Editing a minibinder against a Nisaea PAS domain-containing protein

Target, a PAS domain-containing protein from Nisaea: MKISSASLDGPDDPRKALTSDIHLRGFDYWRSIAGSASLPLREAFEPADVPDLLPHLILLEVTENPIDFRYRVIGGVVRQHLLGNYTGRWISSIPHQAAPSTIHSNLAKAVRNRSPLLSDTPYIGPQKDFLKSDELILPLMEADERVSRLLVLLDFVRRPLEERFSGR

Starting binder: GKTPEEIADETLERQKRILEELKKKGYPMEIIELAAAIRTREAPEKFEDKFAKFFNKVLEELRKQ

Modelled complex:
């Protein structure tokens, strides 16, 4: 199985790597609230400015030494695709998400690189007609420039209808 | 000037009007509740309980509409 991820920290316009409408709108908003800063401040995020994105997001708290992530908010669409209600849970307490895992590695990479990260992962949720999740991870920082939050925007990709009916 | 408590109260009143506008625009309560939850979680730690209680009251009023 092929898993991909890409930090969006290079000289090319990172928007060019995005194909999901959820991701494009989220990235444009994230960039707009950063202004000239290296990352947006956590306090600059105003959920009411992006109401249509809220069902598709996860807000994670970031801690360090050791690095860990806690689910603070899970949008309703995302919740339907998770194996349980993880609100308030630490990623280190969830067996398939704790290090070592692709999920943990990608989140840690976004923190370490201080940049957006785009990845896809095989679908492990309860709805059988889905193939994968496409994830855009967007860091937010405190005034002292520590990354304190990750906004994750998820686009769940259904199996093409042809594949569901094909015997080929 | 203003005390931290006064700043929090002004912030909450502004946020109430924002949530009311989302309701007027026709957003479902699930989205409005999520917006409030995010604001509560991102409030200064000392005010988190105050924000939660305030938004619970606002959301209850909006559900009646």
């Amino acid at each position: 199985m092929k898993i991909s991820s890409a930090s969006l920290d290079g000289p090319d316009d990172p928007r060019k790597a995005l194909t999901s409408d959820i991701h494009l709108r989220g990235f444009d908003y994230w960039r707009s609230i950063a202004g000239s800063a290296s990352l947006p401040l956590r306090e600059a995020f105003e959920p009411a400015d992006v109401p249509d994105l809220l069902p598709h997001l996860i807000l994670l708290e970031v801690t360090e030494n050791p690095i860990d992530f806690r689910y603070r908010v899970i949008g309703g669409v995302v919740r339907q695709h998770l194996l349980g209600n993880y609100t308030g849970r630490w990623i280190s307490s969830i067996p398939h998400q704790a290090a070592p895992s692709t999920i943990h590695s990608n989140l840690a990479k976004a923190v370490r690189n201080r940049s957006p990260l785009l990845s896809d992962t095989p679908y492990i949720g309860p709805q059988k007609d889905f193939l994968k999740s496409d994830e855009l991870i967007l860091p937010l920082m405190e005034a002292d420039e520590r990354v304190s939050r990750l906004l994750v925007l998820l686009d769940f990709v259904r199996r093409p209808l042809e594949e569901r009916f094909s015997g080929r | 000037g203003k005390t931290p408590e006064e700043i929090a109260d002004e912030t909450l009143e502004r946020q109430k009007r924002i949530l009311e506008e989302l309701k007027k625009k026709g957003y479902p309560m699930e989205i409005i509740e999520l917006a409030a939850a995010i604001r509560t979680r991102e409030a200064p730690e000392k005010f988190e309980d105050k924000f939660a209680k305030f938004f619970n009251k606002v959301l209850e009023e909006l559900r009646k509409q």

All structures and effects described here are inferred from computer predictions, not measured.

Q: What happens with the binder edits alanine 35 to leucine and arginine 41 to glutamate? Both sit in helix 2, where Ala35 grazes target Pro47 and Leu54, and Arg41 makes a backbone hydrogen bond with target Arg72.

A: The pair is predicted to be tolerated, with no real change, so the starting sequence remains the working design. Leu35 packs against target Pro47 and Ala48, and Glu41 forms salt bridges with target Arg42, Arg72 and Arg149. Binder Gln15 and Leu22 lose their target contacts, which may offset these gains.

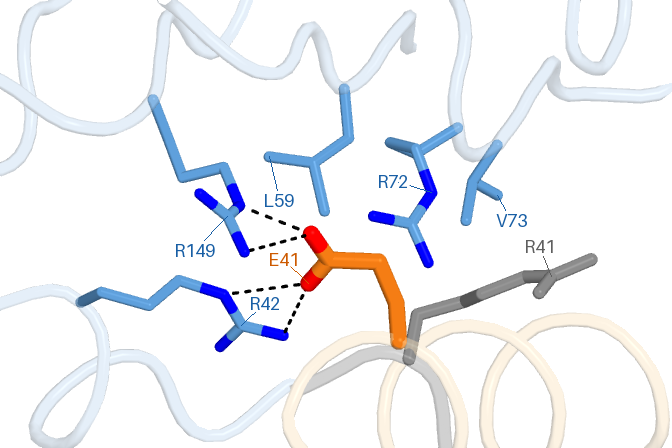
Arginine 41 to glutamate beside target Arg42, Leu59, Arg72, Val73 and Arg149, with the old side chain gray, the new one orange and the target's residues blue. Dashes in these pictures mark polar contacts in a single prediction; only those that persist from model to model count as bonds in the text.

Q: What about tyrosine 27 to isoleucine? Tyr27 lies in a binder loop and rests on target Pro51.

A: This design is expected to be a weaker binder. Ile27 still touches Pro51, so the contacts alone do not explain it. A flat aromatic ring may cover the proline better than a branched side chain does.

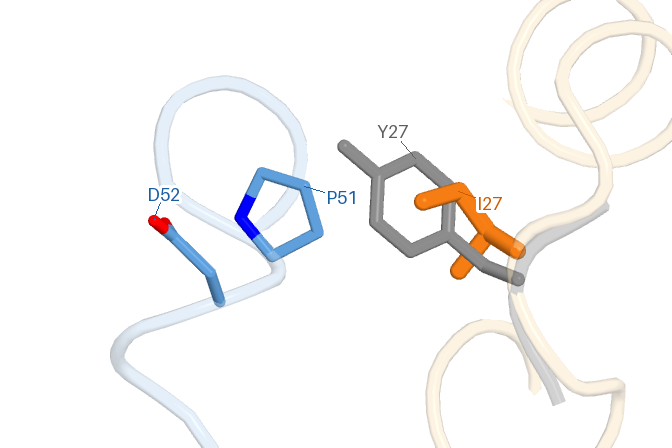
Tyrosine 27 to isoleucine, with target Pro51 and Asp52.

Q: How does the binder take leucine 22 to valine together with leucine 34 to arginine? Leu22, in helix 1, packs against target Ala48 and Pro51, and Leu34, in helix 2, against target Leu54.

A: The combination is predicted to be very damaging, and no reliable binding pose emerges. Valine shortens one nonpolar contact and arginine brings charge to another, so either could be responsible.

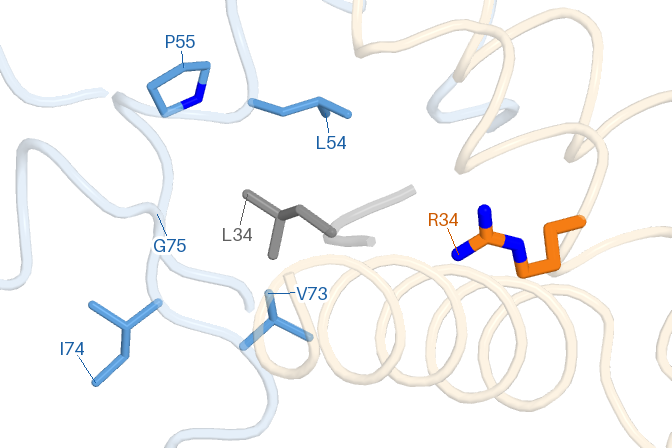
Leucine 34 to arginine, overlaid on the working design's pose, with target Leu54, Pro55, Val73, Ile74 and Gly75.

Q: What follows from tyrosine 27 to phenylalanine with glutamate 42 to valine? Binder Tyr27 sits on target Pro51, while Glu42, in helix 2, forms salt bridges with target Arg42, Arg72 and Arg149 and touches target Leu59.

A: A much weaker binder is expected, and its position on the target is uncertain. Phenylalanine keeps the ring, whereas valine cannot pair with the arginines. That makes the lost charge the likelier cause, though the edits are not separated.

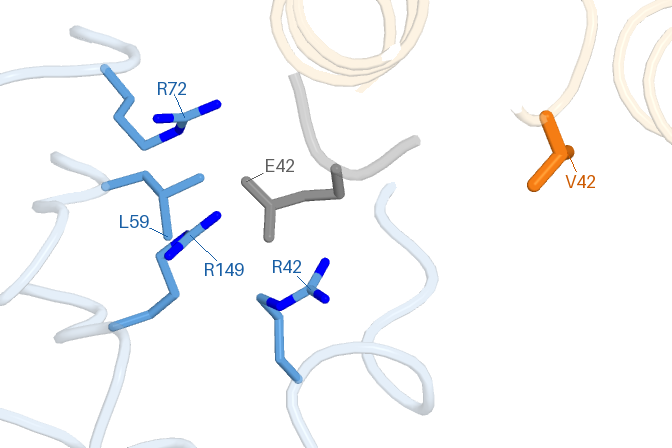
Glutamate 42 to valine, overlaid on the working design's pose, with target Arg42, Leu59, Arg72 and Arg149.

Q: What does isoleucine 38 to proline do? Ile38, in the binder's helix 2, lies against target Pro47 and Val73.

A: It is predicted to be severely damaging. The binder adopts a different pose, in which Pro38 has no consistent target contact. Proline lacks the backbone NH that a helix uses for hydrogen bonding, so the edit probably distorts helix 2 as well as removing a nonpolar anchor.

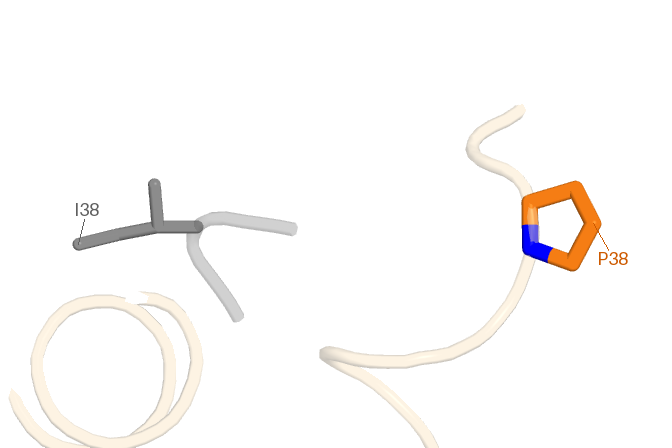
Isoleucine 38 to proline, with the old binder overlaid on the new pose and no target residue near enough to draw.

Q: And leucine 22 to valine by itself? Binder Leu22 contacts target Ala48 and Pro51.

A: The design is expected to be a far weaker binder, with no dependable pose. Valine is shorter and less suited to helices, so it may fail to fill leucine's space or to support helix 1. This edit could account for the earlier loss without any help from binder Arg34.

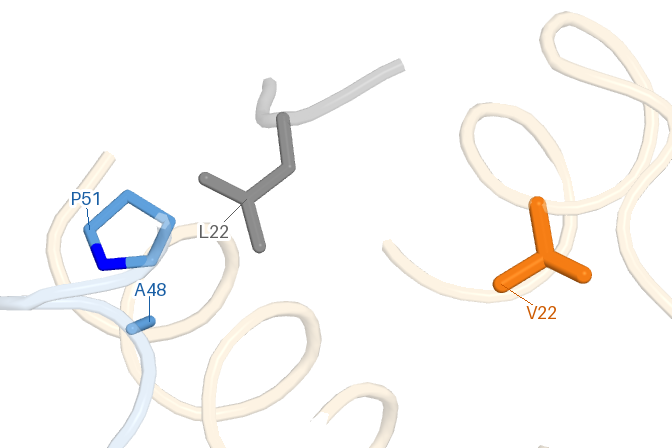
Leucine 22 to valine, overlaid on the working design's pose, with target Ala48 and Pro51.

Q: How does isoleucine 31 to threonine fare? Ile31, in the binder's helix 2, touches target Pro51 and Pro55.

A: The edit is predicted to be damaging. Thr31 keeps Pro51 but loses Pro55, and a new hydrogen bond from binder Tyr27 to target Asp52 does not make up the difference. The two prolines seem to favor a larger, nonpolar partner.

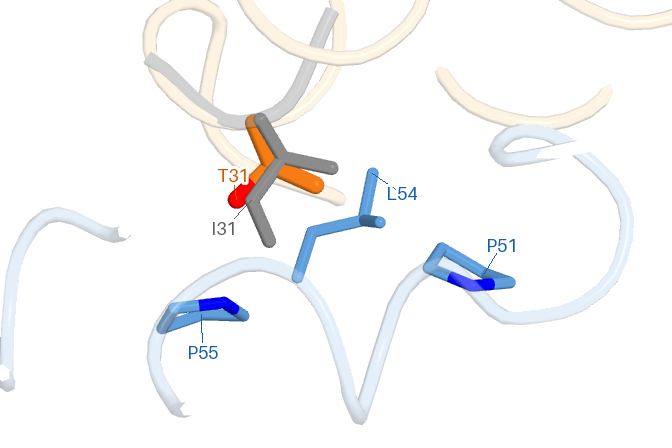
Isoleucine 31 to threonine, with target Pro51, Leu54 and Pro55.

Q: What comes of leucine 22 to tyrosine, at the binder position that meets target Ala48 and Pro51?

A: This is expected to be a much weaker binder. Yet Tyr22 keeps both contacts and adds a hydrogen bond to the Ala48 backbone, while binder Ile18 and Tyr27 gain contacts too. These changes do not explain the loss. Leucine's particular shape may matter, perhaps for packing within the binder.

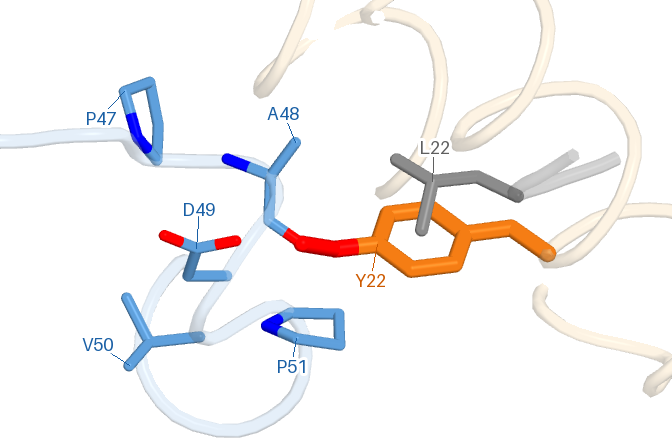
Leucine 22 to tyrosine, with target Pro47, Ala48, Asp49, Val50 and Pro51.

Q: What if leucine 22 to phenylalanine accompanies arginine 39 to tyrosine? Binder Leu22 packs against target Ala48 and Pro51. Arg39, in helix 2, hydrogen-bonds to the backbone of target Phe45 and forms a salt bridge with target Glu46.

A: Together they are predicted to be highly damaging. Phe22 makes no lasting target contact, and binder Tyr27 and Gln15 lose theirs. Tyr39 hydrogen-bonds to Glu46 and packs against it and target Pro47. Given the other results at position 22, phenylalanine is the stronger suspect, but this design cannot settle that.

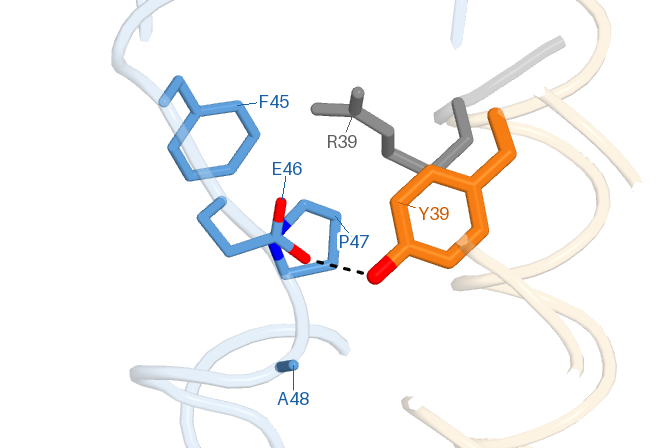
Arginine 39 to tyrosine, with target Phe45, Glu46, Pro47 and Ala48.

Q: What is the effect of glutamate 30 to aspartate with alanine 35 to glycine? In the binder's helix 2, Glu30 just brushes target Gly76, and Ala35 lightly touches target Pro47 and Leu54.

A: The expected result is a far weaker binder that cannot be placed with confidence. Little direct contact is at stake, but both new residues favor helices less than the old ones, so helix 2 may be destabilized.

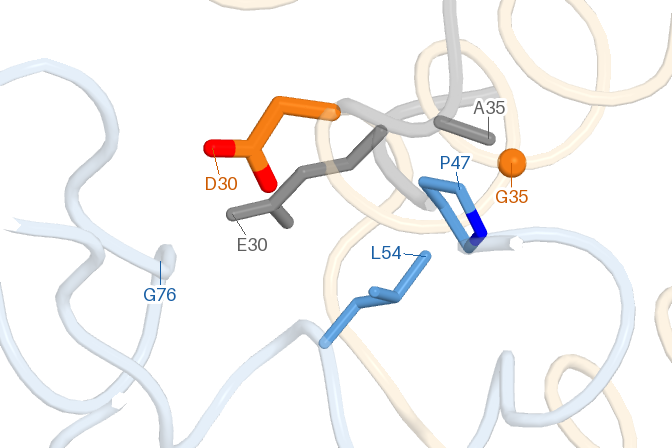
Glutamate 30 to aspartate and alanine 35 to glycine, with target Pro47, Leu54 and Gly76.

Q: How about leucine 22 to lysine plus glutamate 42 to aspartate? Binder Leu22 meets target Ala48 and Pro51, and binder Glu42 pairs with target Arg42, Arg72 and Arg149.

A: This pair is predicted to be very damaging. The pose shifts, and Lys22 forms a salt bridge with target Asp49 but leaves Pro51. Asp42 holds Arg42 and Arg149 but not Arg72, and binder Ile31 loses target Pro55. Poorer nonpolar packing, the shorter acid or both could be the cause.

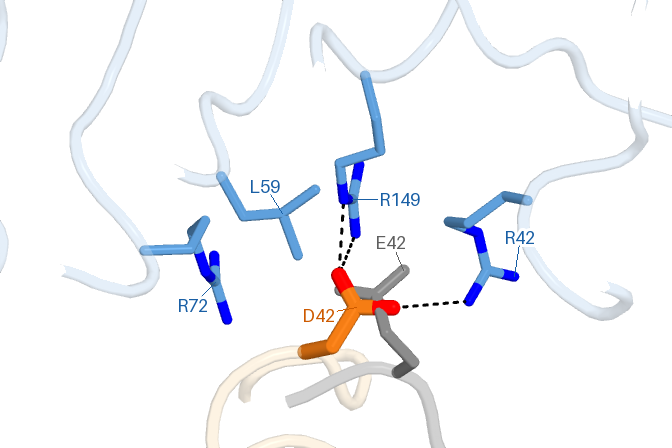
Glutamate 42 to aspartate, with target Arg42, Leu59, Arg72 and Arg149.

Q: Where do leucine 22 to proline and arginine 41 to alanine lead? Binder Leu22 lies on target Ala48 and Pro51, and binder Arg41 has a backbone hydrogen bond with target Arg72.

A: They give what is expected to be a much weaker binder, without a trustworthy pose. Proline probably disrupts helix 1 at an already sensitive position, so little can be learned about Ala41.

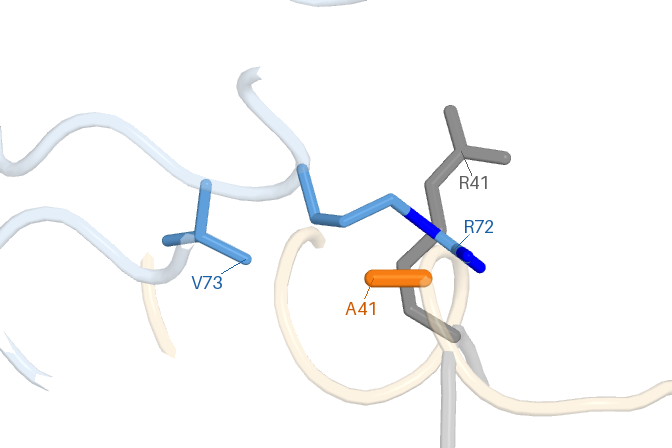
Arginine 41 to alanine, with target Arg72 and Val73.

Q: What happens with alanine 35 to valine and alanine 37 to glutamate? In the binder's helix 2, Ala35 grazes target Pro47 and Leu54, and Ala37 has no regular target contact.

A: The pair is predicted to be advantageous, and this becomes the working design. Val35 packs against target Pro47 and Ala48, Glu37 lightly touches target Arg72, and binder Ile38 gains target Leu54. Valine plausibly fills spare nonpolar space, while glutamate adds negative charge near an arginine. Neither edit can be credited alone.

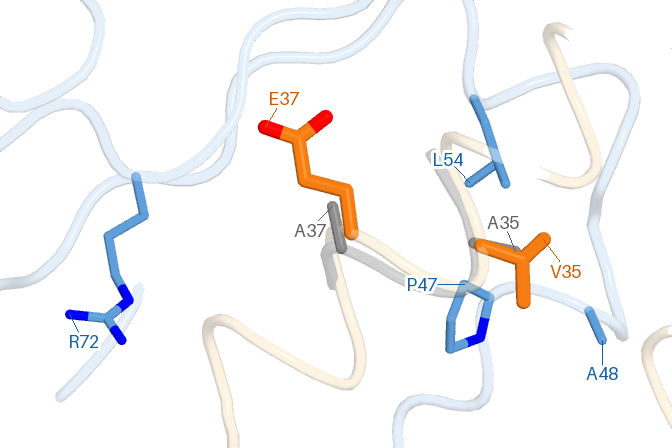
Alanine 35 to valine and alanine 37 to glutamate, with target Pro47, Ala48, Leu54 and Arg72.

Q: What does arginine 41 to aspartate do? In the working design, binder Arg41 keeps its backbone hydrogen bond with target Arg72 and packs against target Val73.

A: A far weaker binder is expected, with no clear pose. Negative charge alone is an unlikely explanation, since glutamate was tolerated here, albeit with different neighbors. Aspartate is shorter and a poorer helix former, and may lack the reach to contact the target usefully.

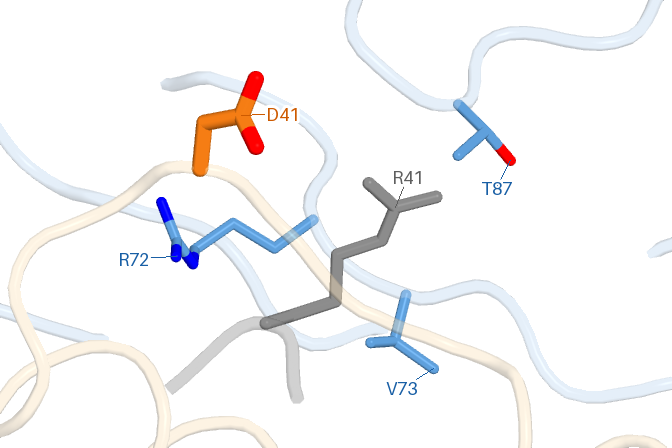
Arginine 41 to aspartate, overlaid on the working design's pose, with target Arg72, Val73 and Thr87.

Q: How does leucine 22 to lysine fare on its own? Binder Leu22 still packs against target Ala48 and Pro51.

A: It is predicted to be strongly damaging. Lys22 hydrogen-bonds to the Ala48 backbone but gives up the packing on both residues. As with tyrosine, an added hydrogen bond seems a poor substitute for leucine's fit.

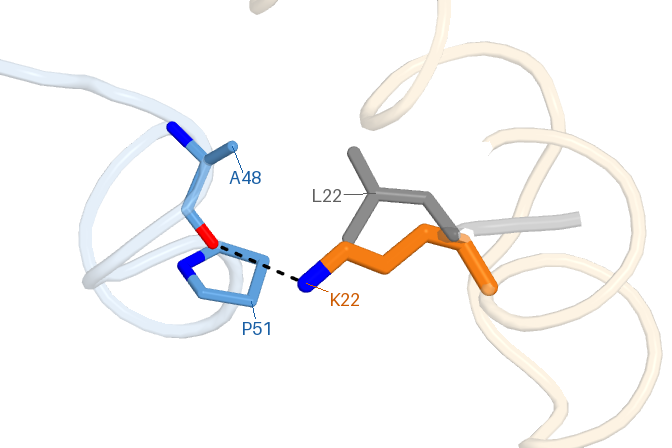
Leucine 22 to lysine, with target Ala48 and Pro51.

Q: What about leucine 22 to valine with glutamate 30 to serine? Binder Leu22 touches target Ala48 and Pro51, while Glu30 now has no stable target contact.

A: This design is expected to be a much weaker binder, and its pose is unresolved. Val22 alone did the same to the starting sequence, so it is the probable cause, and the effect of Ser30 remains unknown.

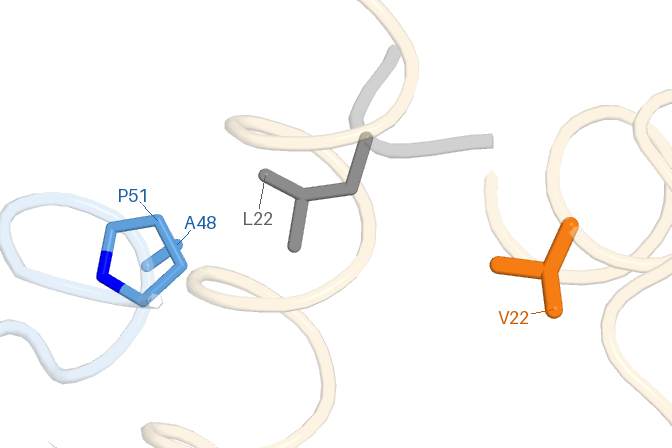
Leucine 22 to valine, overlaid on the working design's pose, with target Ala48 and Pro51.

Q: What follows from glutamate 37 to proline? Binder Glu37, in helix 2, only skims target Arg72.

A: The prediction is that it is severely damaging, leaving no reliable pose. Alanine served here without a regular contact, so the likelier problem is that proline bends the helix carrying most of the interface.

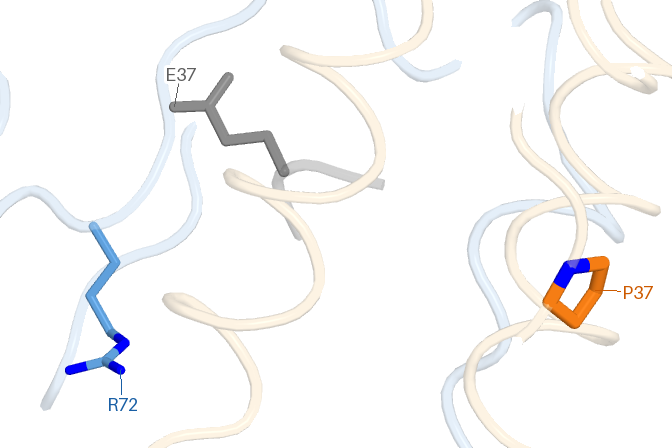
Glutamate 37 to proline, overlaid on the working design's pose, with target Arg72.

Q: What does arginine 39 to tyrosine do by itself? Binder Arg39 hydrogen-bonds to the target's Phe45 backbone, pairs with target Glu46 and touches target Pro47.

A: The result is expected to be a stronger binder, and it becomes the working design. Tyr39 hydrogen-bonds to Glu46 and packs against both Glu46 and Pro47. Binder Glu37 and Ile38 gain target Val73 and Phe45 respectively, while binder Gln15 loses its bond to Glu46. A ring with a polar tip seems to suit this site better than a salt bridge. This also points to Phe22 as the earlier problem, although positions 35 and 37 have changed since.

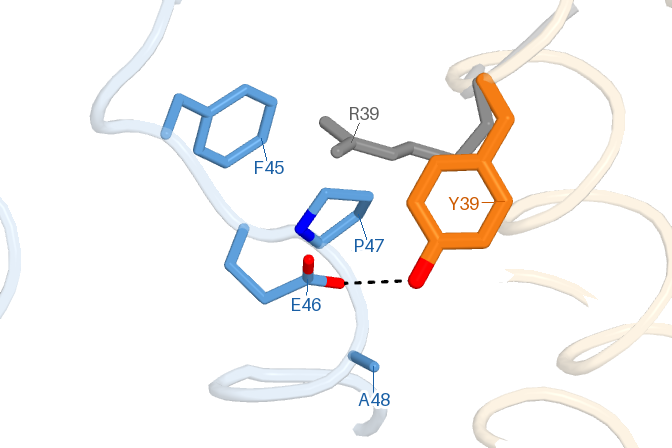
Arginine 39 to tyrosine, with target Phe45, Glu46, Pro47 and Ala48.

Q: Which design is best overall?

A: It is the one carrying alanine 35 to valine, alanine 37 to glutamate and arginine 39 to tyrosine. It is expected to be a far stronger binder than the starting sequence, and its interface is predicted with confidence.

Final binder: GKTPEEIADETLERQKRILEELKKKGYPMEIIELVAEIYTREAPEKFEDKFAKFFNKVLEELRKQ

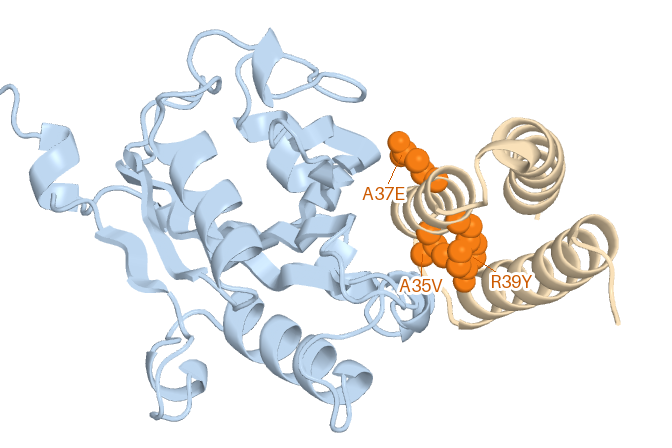
The whole final complex, with the target pale blue, the binder pale orange and the side chains that differ from the start as orange spheres.

Q: What does this target want from a binder?

A: The predictions favor an intact helix 2 with a nonpolar face. Binder Ile31 covers target Pro51 and Pro55, Leu34 and Ile38 meet target Leu54 and Val73, and Val35 sits on target Pro47 and Ala48. Tyrosine is favored over arginine at binder position 39, beside target Glu46, and over isoleucine at 27, on target Pro51.

Acidic side chains appear to suit the target's arginines. Binder Glu42 pairs with target Arg42 and Arg149, and Glu48, in helix 3, with target Arg72, though Glu42 was never edited alone. Binder position 41 seems to need a long side chain, and Glu37 adds a contact with target Val73.

The predictions also favor keeping binder Leu22. It is not among the final design's main contacts, but every design replacing it is expected to be a much weaker binder. They argue against proline within the helices, threonine at 31, aspartate at 41, and assuming that an extra hydrogen bond makes up for a change in shape.